# Substitutions in a minibinder against a MarR family regulator

The target is a DNA-binding transcriptional regulator of the MarR family, and the binder is a helical miniprotein of 67 residues.

Target sequence: MKATVQIDRKPKPGSSPEEVMYLEMMRTMEALSHRFAQVLKAEDLSSTQYNVLRILRGAPEGLPCGEIGNRMVTRDSDITRLLDRLEKRTLISRCRESKDRRTVWTRITPEGLETLARLDEPVRAAHRERLGHLGIERLHVLTDLLRLARRAPN

Starting binder: MRFMSEKEEKYYVAWAAHVKDPKLRKRLIRLAREAYNAPNRREYRRTMRELRRAFRKAAREFDLYAD

Predicted starting complex, target first:
């Protein structure tokens, strides 16, 4: 399946390469996130809810709310609302076993683990569908360039 | 008297079921059951240290990044 965004327009001579690159990044992320959101819709999850579940699976003993927020891909998440919704669906639980009563610990539930297990391969497949044609070497180069771009130059 | 609740033991067993490495999965389940059945506090603490270490190792299976 081809990518959902197919824009073959060439940059004008003299265009700012930084501005063109930024626009291409935005278009690329729009296409990738749209496909990702479609996959997550099978389990009625938003991308931020999925991110919370992934974080908590990686921390089987649980995490306090602030630490979950610190690990989120997006910084502007309303973590309290996300956790409330996930708990209502029994995908996470608040853990209060003889711990500091001022800190609410959150842990993924068996139901949450099963939800992620059902999504693991579809998510992998969706990313392969969108990006696999680049090949391993180009994906590594692009990953390195993206990491470099996030760091401010001196 | 138990140092770990039945709910906690079931949680650890359910989590372990998702580990692909069968040796690690089996070890996690054994440690969870040992902690649940620990005869005293010293054995519970020893087993929980091993369980926590093994769980952290197993959780790396789901990580896309090193460390």
């Amino acid at each position: 399946m081809k990518a959902t965004v197919q824009i073959d327009r060439k940059p004008k001579p003299g265009s700012s390469p930084e501005e063109v690159m930024y626009l291409e990044m935005m278009r690329t992320m729009e296409a990738l996130s749209h496909r990702f959101a479609q996959v997550l819709k099978a389990e009625d999850l938003s991308s931020t809810q999925y991110n919370v579940l992934r974080i908590l699976r990686g921390a089987p003993e649980g995490l306090p709310c602030g630490e979950i927020g610190n690990r989120m891909v997006t910084r502007d998440s309303d973590i309290t609302r996300l956790l409330d919704r996930l708990e209502k669906r029994t995908l996470i639980s608040r853990c209060r076993e003889s711990k500091d009563r001022r800190t609410v610990w959150t842990r993924i539930t068996p139901e949450g683990l099963e939800t992620l297990a059902r999504l693991d391969e579809p998510v992998r497949a969706a990313h392969r569908e969108r990006l696999g044609h680049l090949g391993i070497e180009r994906l590594h180069v692009l990953t390195d360039l993206l990491r470099l771009a996030r760091r401010a130059p001196n | 008297m138990r140092f770990m609740s039945e709910k906690e033991e079931k949680y650890y067993v359910a989590w372990a079921a998702h580990v692909k490495d069968p040796k690690l999965r089996k070890r996690l389940i054994r440690l969870a059951r040992e902690a649940y059945n620990a005869p005293n506090r010293r054995e519970y603490r020893r087993t929980m240290r091993e369980l926590r270490r093994a769980f952290r190792k197993a959780a790396r299976e789901f990580d896309l990044y090193a460390d």

The site on the target includes a loop carrying Pro60 and Glu61, the helical residues Arg54, Arg57 and Gly58 just before it, a strand with Arg107 and Ile108, and a helical stretch with Pro110, Leu113 and Glu114. The binder faces it with its first and third helices.

All structures here are computer models, and every effect on binding is predicted from them, not measured. Each step makes substitutions in the best binder so far, called the reference, and is compared with it.

## Step 1: Y11F

The binder's Tyr11, in helix 1, hydrogen-bonds to the backbone of target Pro60 and lies against Pro60 and Arg107. For the Y11F variant, binding to the target probably deteriorates. Phe11 keeps only the Arg107 contact, suggesting that the hydroxyl helps hold the ring against the loop. Tyr11 stays.

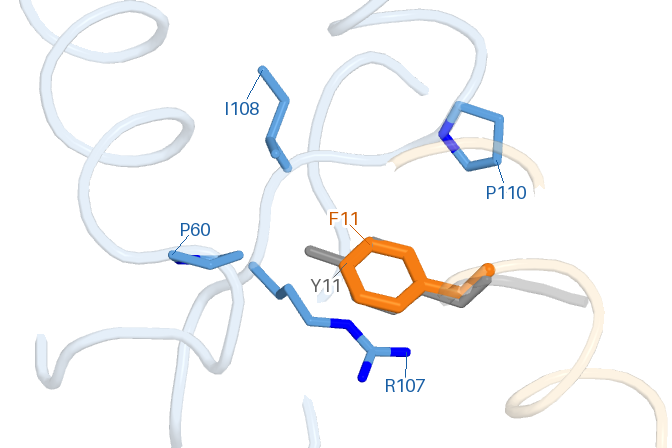
Y11F beside target Pro60, Arg107, Ile108 and Pro110, with the old side chain gray, the new one orange and target residues blue. Here and below, any dashes link polar atoms that lie close in one sampled model; the text follows the consensus of the predictions, so the two can differ.

## Step 2: H18R

Further along helix 1, His18 rests on the target's Leu113 and Glu114. With H18R, predicted binding is greatly diminished. The model cannot place the variant reliably, so no contacts explain the result. Arginine might look a natural partner for Glu114, but it may be too long here. His18 stays.

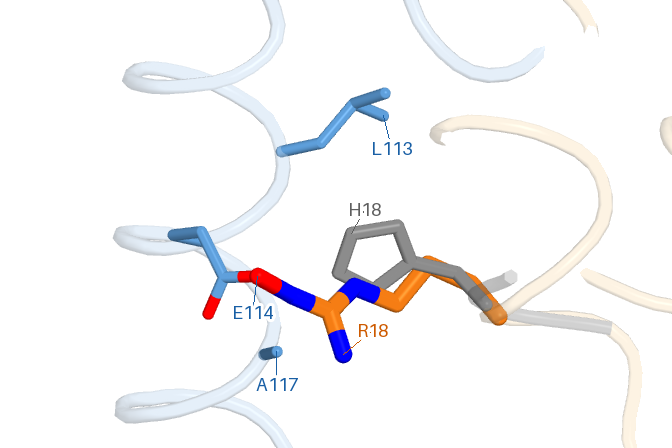
H18R near target Leu113, Glu114 and Ala117.

## Step 3: Y12F and K26E

The binder's Tyr12 only grazes target Glu61, and Lys26, in helix 2, has no lasting contact with the target. Modelled engagement by the double variant strengthens, and it becomes the reference. Neither new residue contacts the target consistently, so the interface offers no explanation, and neither substitution can be credited alone.

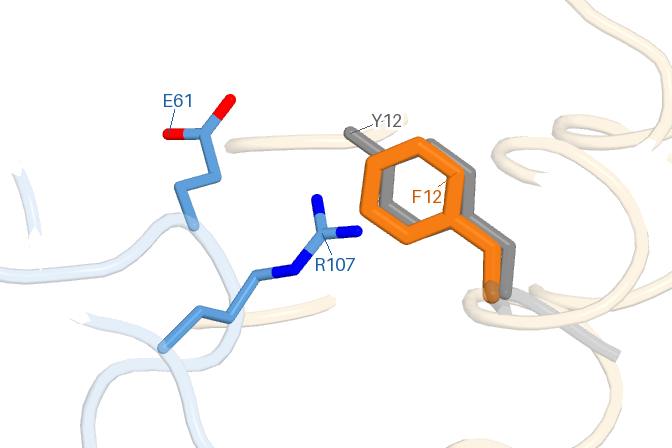
Y12F with target Glu61 and Arg107.

## Step 4: F62Q

Phe62, in helix 3, lies against target Arg57 and makes a backbone hydrogen bond to Arg54. All told, the F62Q variant is predicted to bind much more weakly. Gln62 loses steady contact. New salt bridges, from binder Arg56 to target Glu61 and binder Asp63 to target Arg54, fail to compensate. A broad hydrophobic ring probably covers the arginine side chain better than a polar amide can. Phe62 stays.

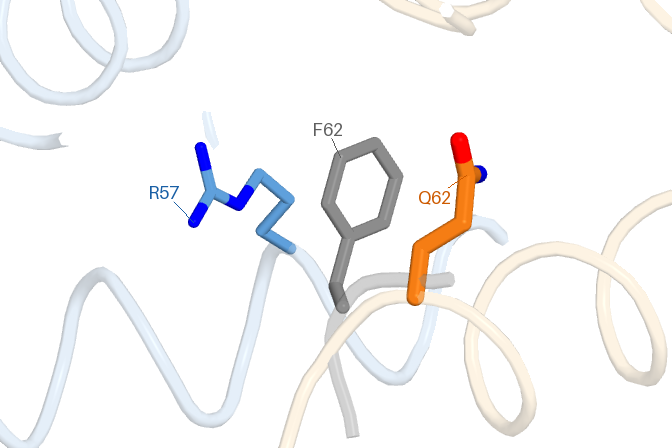
F62Q next to target Arg57.

## Step 5: Y65F

Tyr65, in the binder's terminal loop, just brushes target Arg147. For Y65F, binding probably deteriorates. Phe65 makes the same marginal contact, which leaves the loss unexplained. Tyr65 stays.

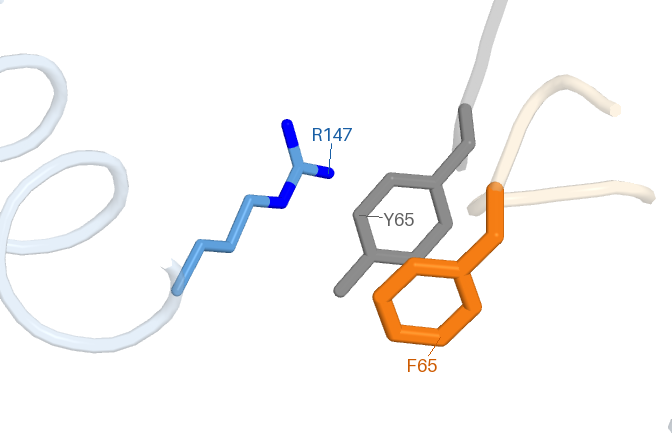
Y65F next to target Arg147.

## Step 6: W15H

The binder's Trp15, in helix 1, sits on target Pro60 and Leu113 and hydrogen-bonds to the backbone of Arg57. With W15H, computed binding is sharply diminished. His15 keeps those contacts, but the binder shifts and its Ala14 leaves target Pro110. The smaller ring probably fills the space between loop and helix less well. Trp15 stays.

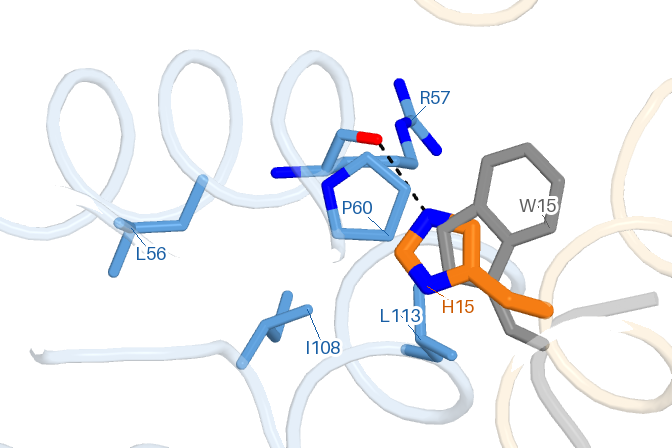
W15H among target Leu56, Arg57, Pro60, Ile108 and Leu113.

## Step 7: E8K

Glu8, early in helix 1, forms a salt bridge with target Arg107. Predicted engagement by the E8K variant wanes. Lys8 puts a positive charge beside the arginine, most likely trading attraction for repulsion. The substitution is dropped.

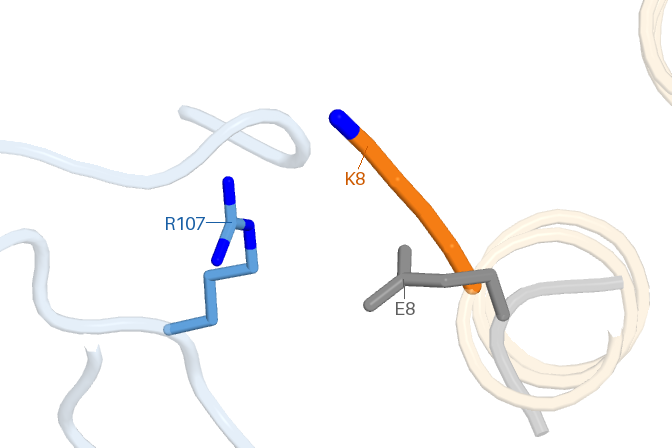
E8K facing target Arg107.

## Step 8: F55Y and L64F

Phe55, in helix 3, contacts target Pro60, while Leu64, in the terminal loop, hardly reaches Arg54. All told, this variant is expected to bind far more weakly. Tyr55 still meets Pro60 and Phe64 now lies against Arg54, but binder Ala14 loses target Pro110. Added bulk may disturb how the binder sits, though the two effects cannot be separated. Neither substitution is kept.

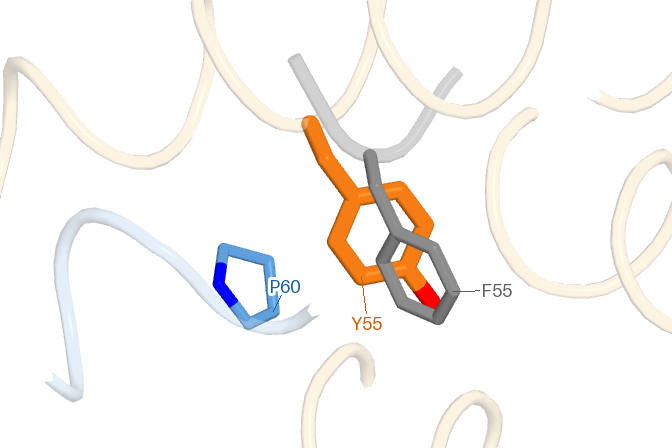
F55Y next to target Pro60.

## Step 9: E8D

The reference still pairs its Glu8 with target Arg107. For the E8D variant, binding probably improves, and it becomes the reference. Asp8 forms the same salt bridge. The shorter side chain may give up less flexibility in making it, although the contacts alone do not distinguish the two acids.

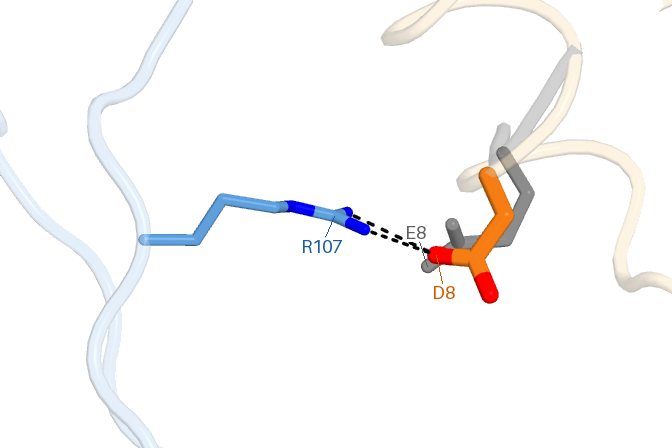
E8D facing target Arg107.

## Step 10: W15V

Binder Trp15 spans target Pro60 and Leu113, with its hydrogen bond to the Arg57 backbone. With W15V, predicted binding is greatly diminished. Val15 touches both hydrophobic residues but cannot make the bond. Since histidine keeps that bond and also fares badly, the indole's size probably matters too. Trp15 stays.

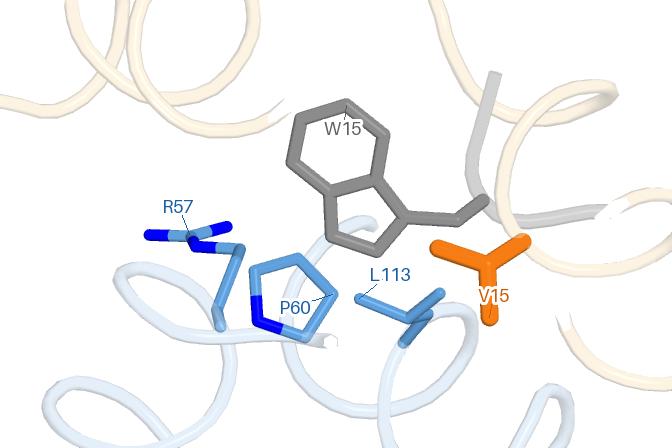
W15V with target Arg57, Pro60 and Leu113.

## Step 11: D8E and F62H

Binder Asp8 pairs with target Arg107, and Phe62 contacts Arg57 and Arg54. Modelled engagement by the double variant falls steeply. Glu8 keeps the salt bridge, but His62 loses steady contact and the binder shifts, with its Asp63 now pairing with target Arg54 and Arg57. The resemblance to F62Q suggests that losing phenylalanine contributes, but step 9 also counts against Glu8. Both are dropped.

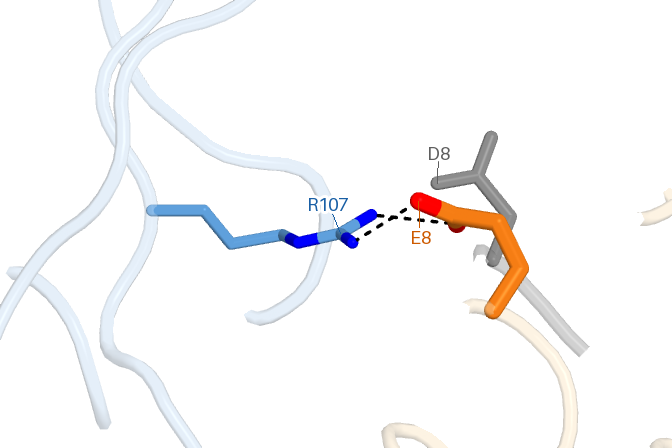
D8E facing target Arg107.

## Step 12: H18Q

In the reference, His18 lies against target Leu113 and Glu114 and hydrogen-bonds to the latter. All told, H18Q is predicted to bind more weakly. Gln18 keeps only Leu113, and binder Phe62 loses its bond to target Arg54. The compact imidazole seems better shaped to pack and reach the glutamate at once. His18 stays.

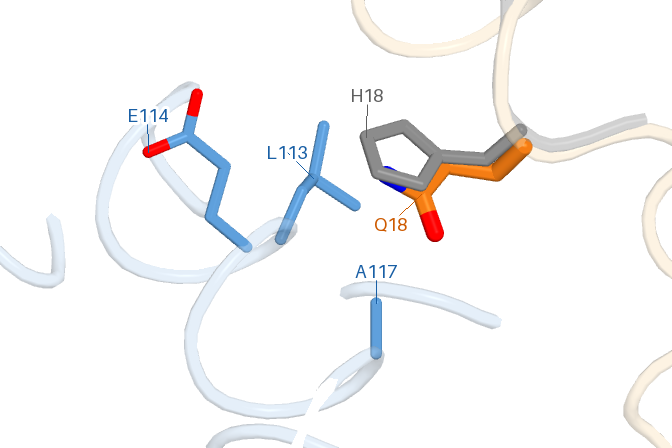
H18Q near target Leu113, Glu114 and Ala117.

## Step 13: F55L

Binder Phe55 here touches both Pro60 and Glu61 of the target. For the F55L variant, binding probably improves, making it the reference. Leu55 contacts only Pro60, and the backbone bond from binder Phe62 to target Arg54 disappears. These losses do not explain a gain; perhaps the smaller hydrophobic side chain fits the loop more comfortably.

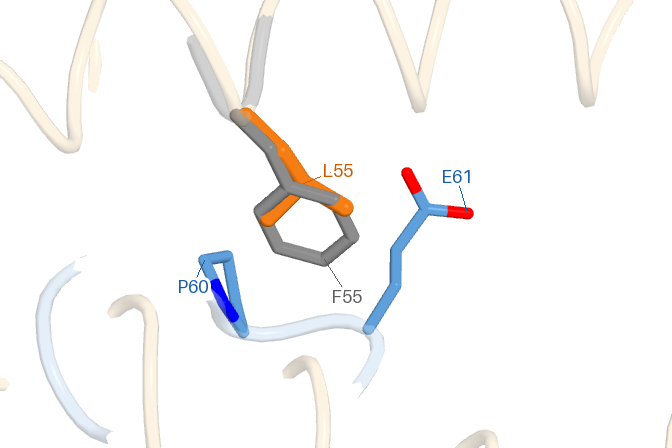
F55L beside target Pro60 and Glu61.

## Step 14: Y11F and H18Q

Binder Tyr11 now touches target Ile108 as well as Pro60 and Arg107, and His18 retains its bond to Glu114. With both replaced, predicted binding is diminished. Phe11 lies against target Pro60, Ile108, Pro110 and Leu113, while Gln18 hydrogen-bonds to Arg57 and the Leu113 backbone. These contacts apparently cannot replace the original hydrogen bonds, consistent with each substitution's earlier result. Neither is kept.

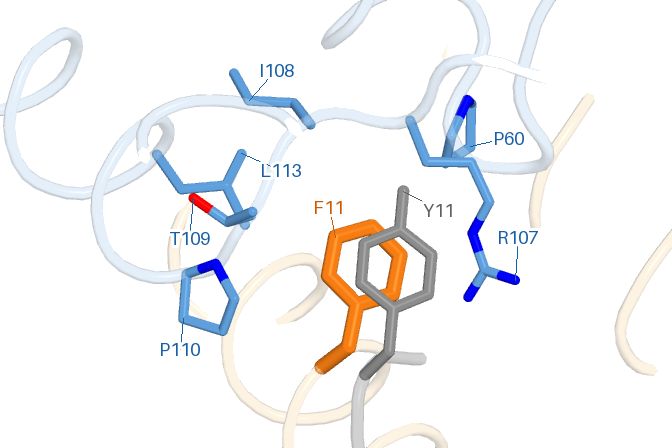
Y11F among target Pro60, Arg107, Ile108, Thr109, Pro110 and Leu113.

## Step 15: Y11V

Binder Tyr11 links the target's Pro60 loop to the strand bearing Arg107 and Ile108. Computed engagement by the Y11V variant drops sharply. Val11 touches only Arg107 and is presumably too short to span the gap. Tyr11 stays.

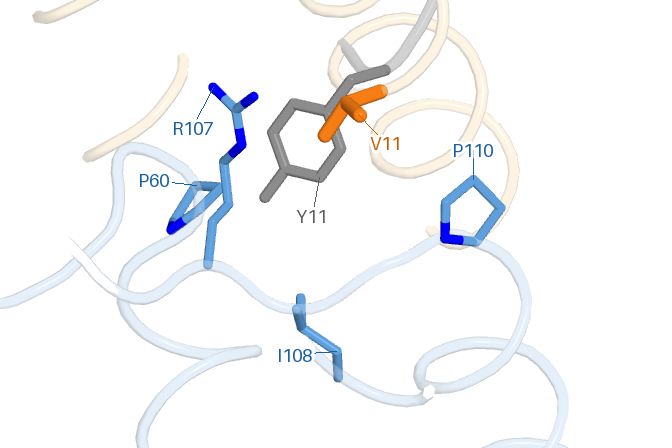
Y11V with target Pro60, Arg107, Ile108 and Pro110.

## Step 16: Y11A

This substitution trims the same tyrosine, with its Pro60, Arg107 and Ile108 contacts, to a methyl group. All told, Y11A is expected to bind more weakly, and it is dropped. Ala11 scarcely reaches target Arg107. The contacts do not explain why the loss is milder than with valine, though alanine's greater liking for helices may help.

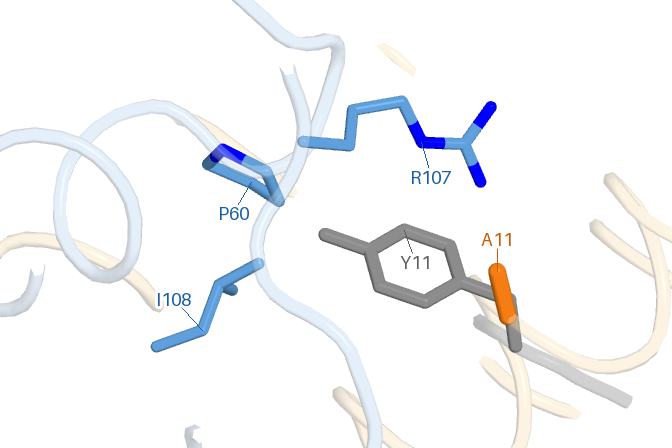
Y11A with target Pro60, Arg107 and Ile108.

## Step 17: Y11R

Binder Tyr11 donates its hydrogen bond to the target's Pro60 backbone while lying beside Arg107. For Y11R, binding probably deteriorates severely. Arg11 preserves that bond but brings a like charge close to Arg107, and binder Asp8 loses its salt bridge. The hydrogen bond appears insufficient without a neutral ring behind it. Tyr11 stays.

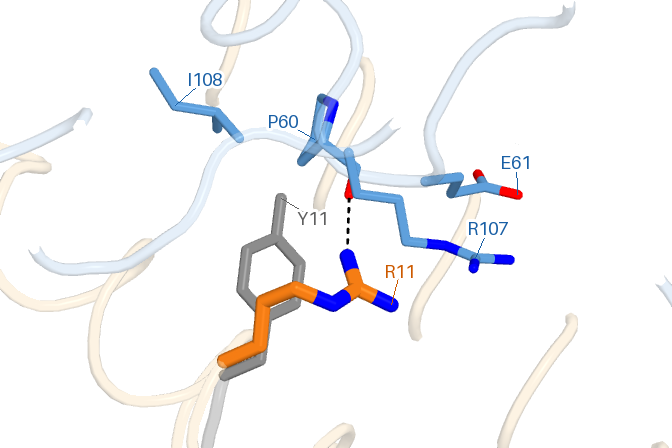
Y11R with target Pro60, Glu61, Arg107 and Ile108.

## Step 18: A14W and H18K

Binder Ala14 sits against target Pro110, and His18, one turn along, meets Leu113 and Glu114. With both substitutions, predicted binding is greatly diminished, and no dependable docked arrangement emerges. Tryptophan may crowd Pro110, and lysine may share arginine's difficulty at position 18, but neither is tested alone. Both are dropped.

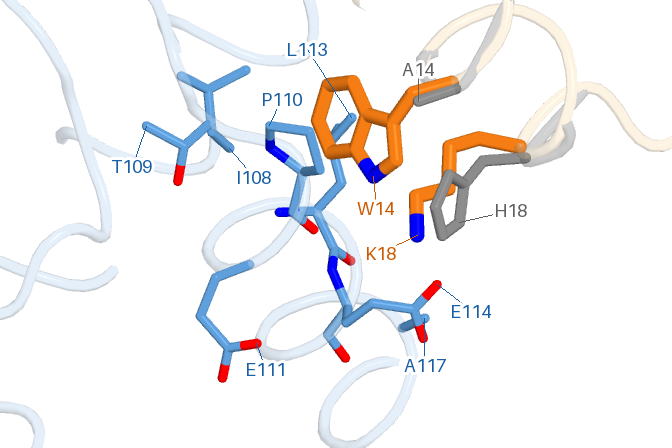
A14W and H18K laid onto the earlier design's pose, near target Ile108, Pro110, Leu113 and Glu114.

## Step 19: W15Q and H18R

Binder Trp15 and His18 share target Leu113 and hydrogen-bond to the Arg57 backbone and Glu114, respectively. Modelled engagement by the double variant falls steeply. The binder shifts, leaving Gln15 touching only Pro60 and Arg18 bonded to the Arg57 backbone, close to that residue's positive charge. Contacts with target Gly58, Ile108 and Pro110 also go. Both substitutions plausibly contribute, given the earlier results at these positions, and neither is kept.

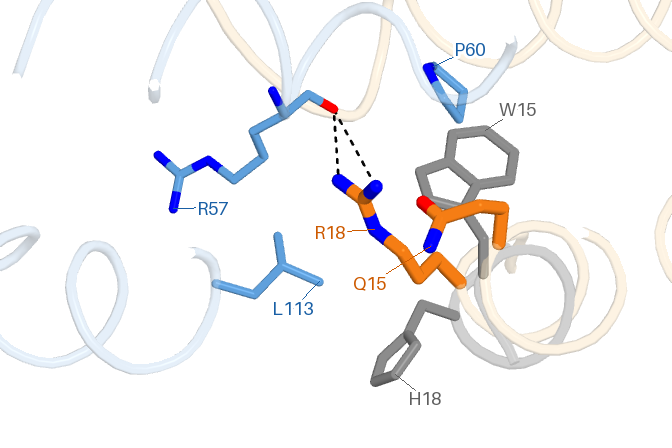
W15Q and H18R with target Arg57, Pro60 and Leu113, the old binder laid onto the new pose.

## The resulting design

The best design overall is the reference from step 13, carrying E8D, Y12F, K26E and F55L. Its interface is modelled with confidence, and its predicted binding is much better than the starting binder's.

Final binder: MRFMSEKDEKYFVAWAAHVKDPKLRERLIRLAREAYNAPNRREYRRTMRELRRALRKAAREFDLYAD

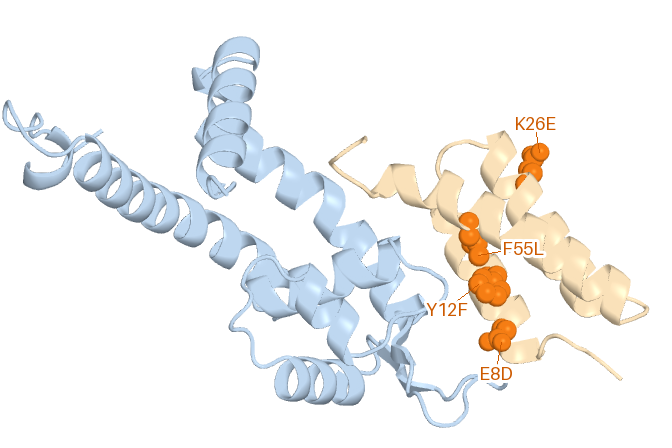
The whole final complex, with the target pale blue, the binder pale orange and side chains that differ from the start as orange spheres.

## What this target wants from a binder

The predictions favor surrounding the target's Pro60 with binder Tyr11, Trp15 and Leu55. Positions 11 and 15 do best with large aromatic side chains that also donate hydrogen bonds to the target backbone, while position 55 prefers leucine to phenylalanine.

Around that core, they favor an acid at binder position 8 for target Arg107, preferably aspartate, histidine at 18 for Leu113 and Glu114, and phenylalanine at 62 against Arg57. Binder Ala14, Arg52 and Ala59 complete the interface at target Pro110, Glu61 and Gly58, although none is varied alone. Tyr65 and the pair Phe12 and Glu26 are also favored, for reasons the contacts do not reveal.

The models argue against positive charges at binder positions 8, 11 and 18, smaller side chains at 11 and 15, and polar replacements at 62. Extra bulk at 14, 55 or 64 is suspect, but appears only in paired substitutions. Extra peripheral salt bridges do not rescue predicted binding when a well-placed ring is lost.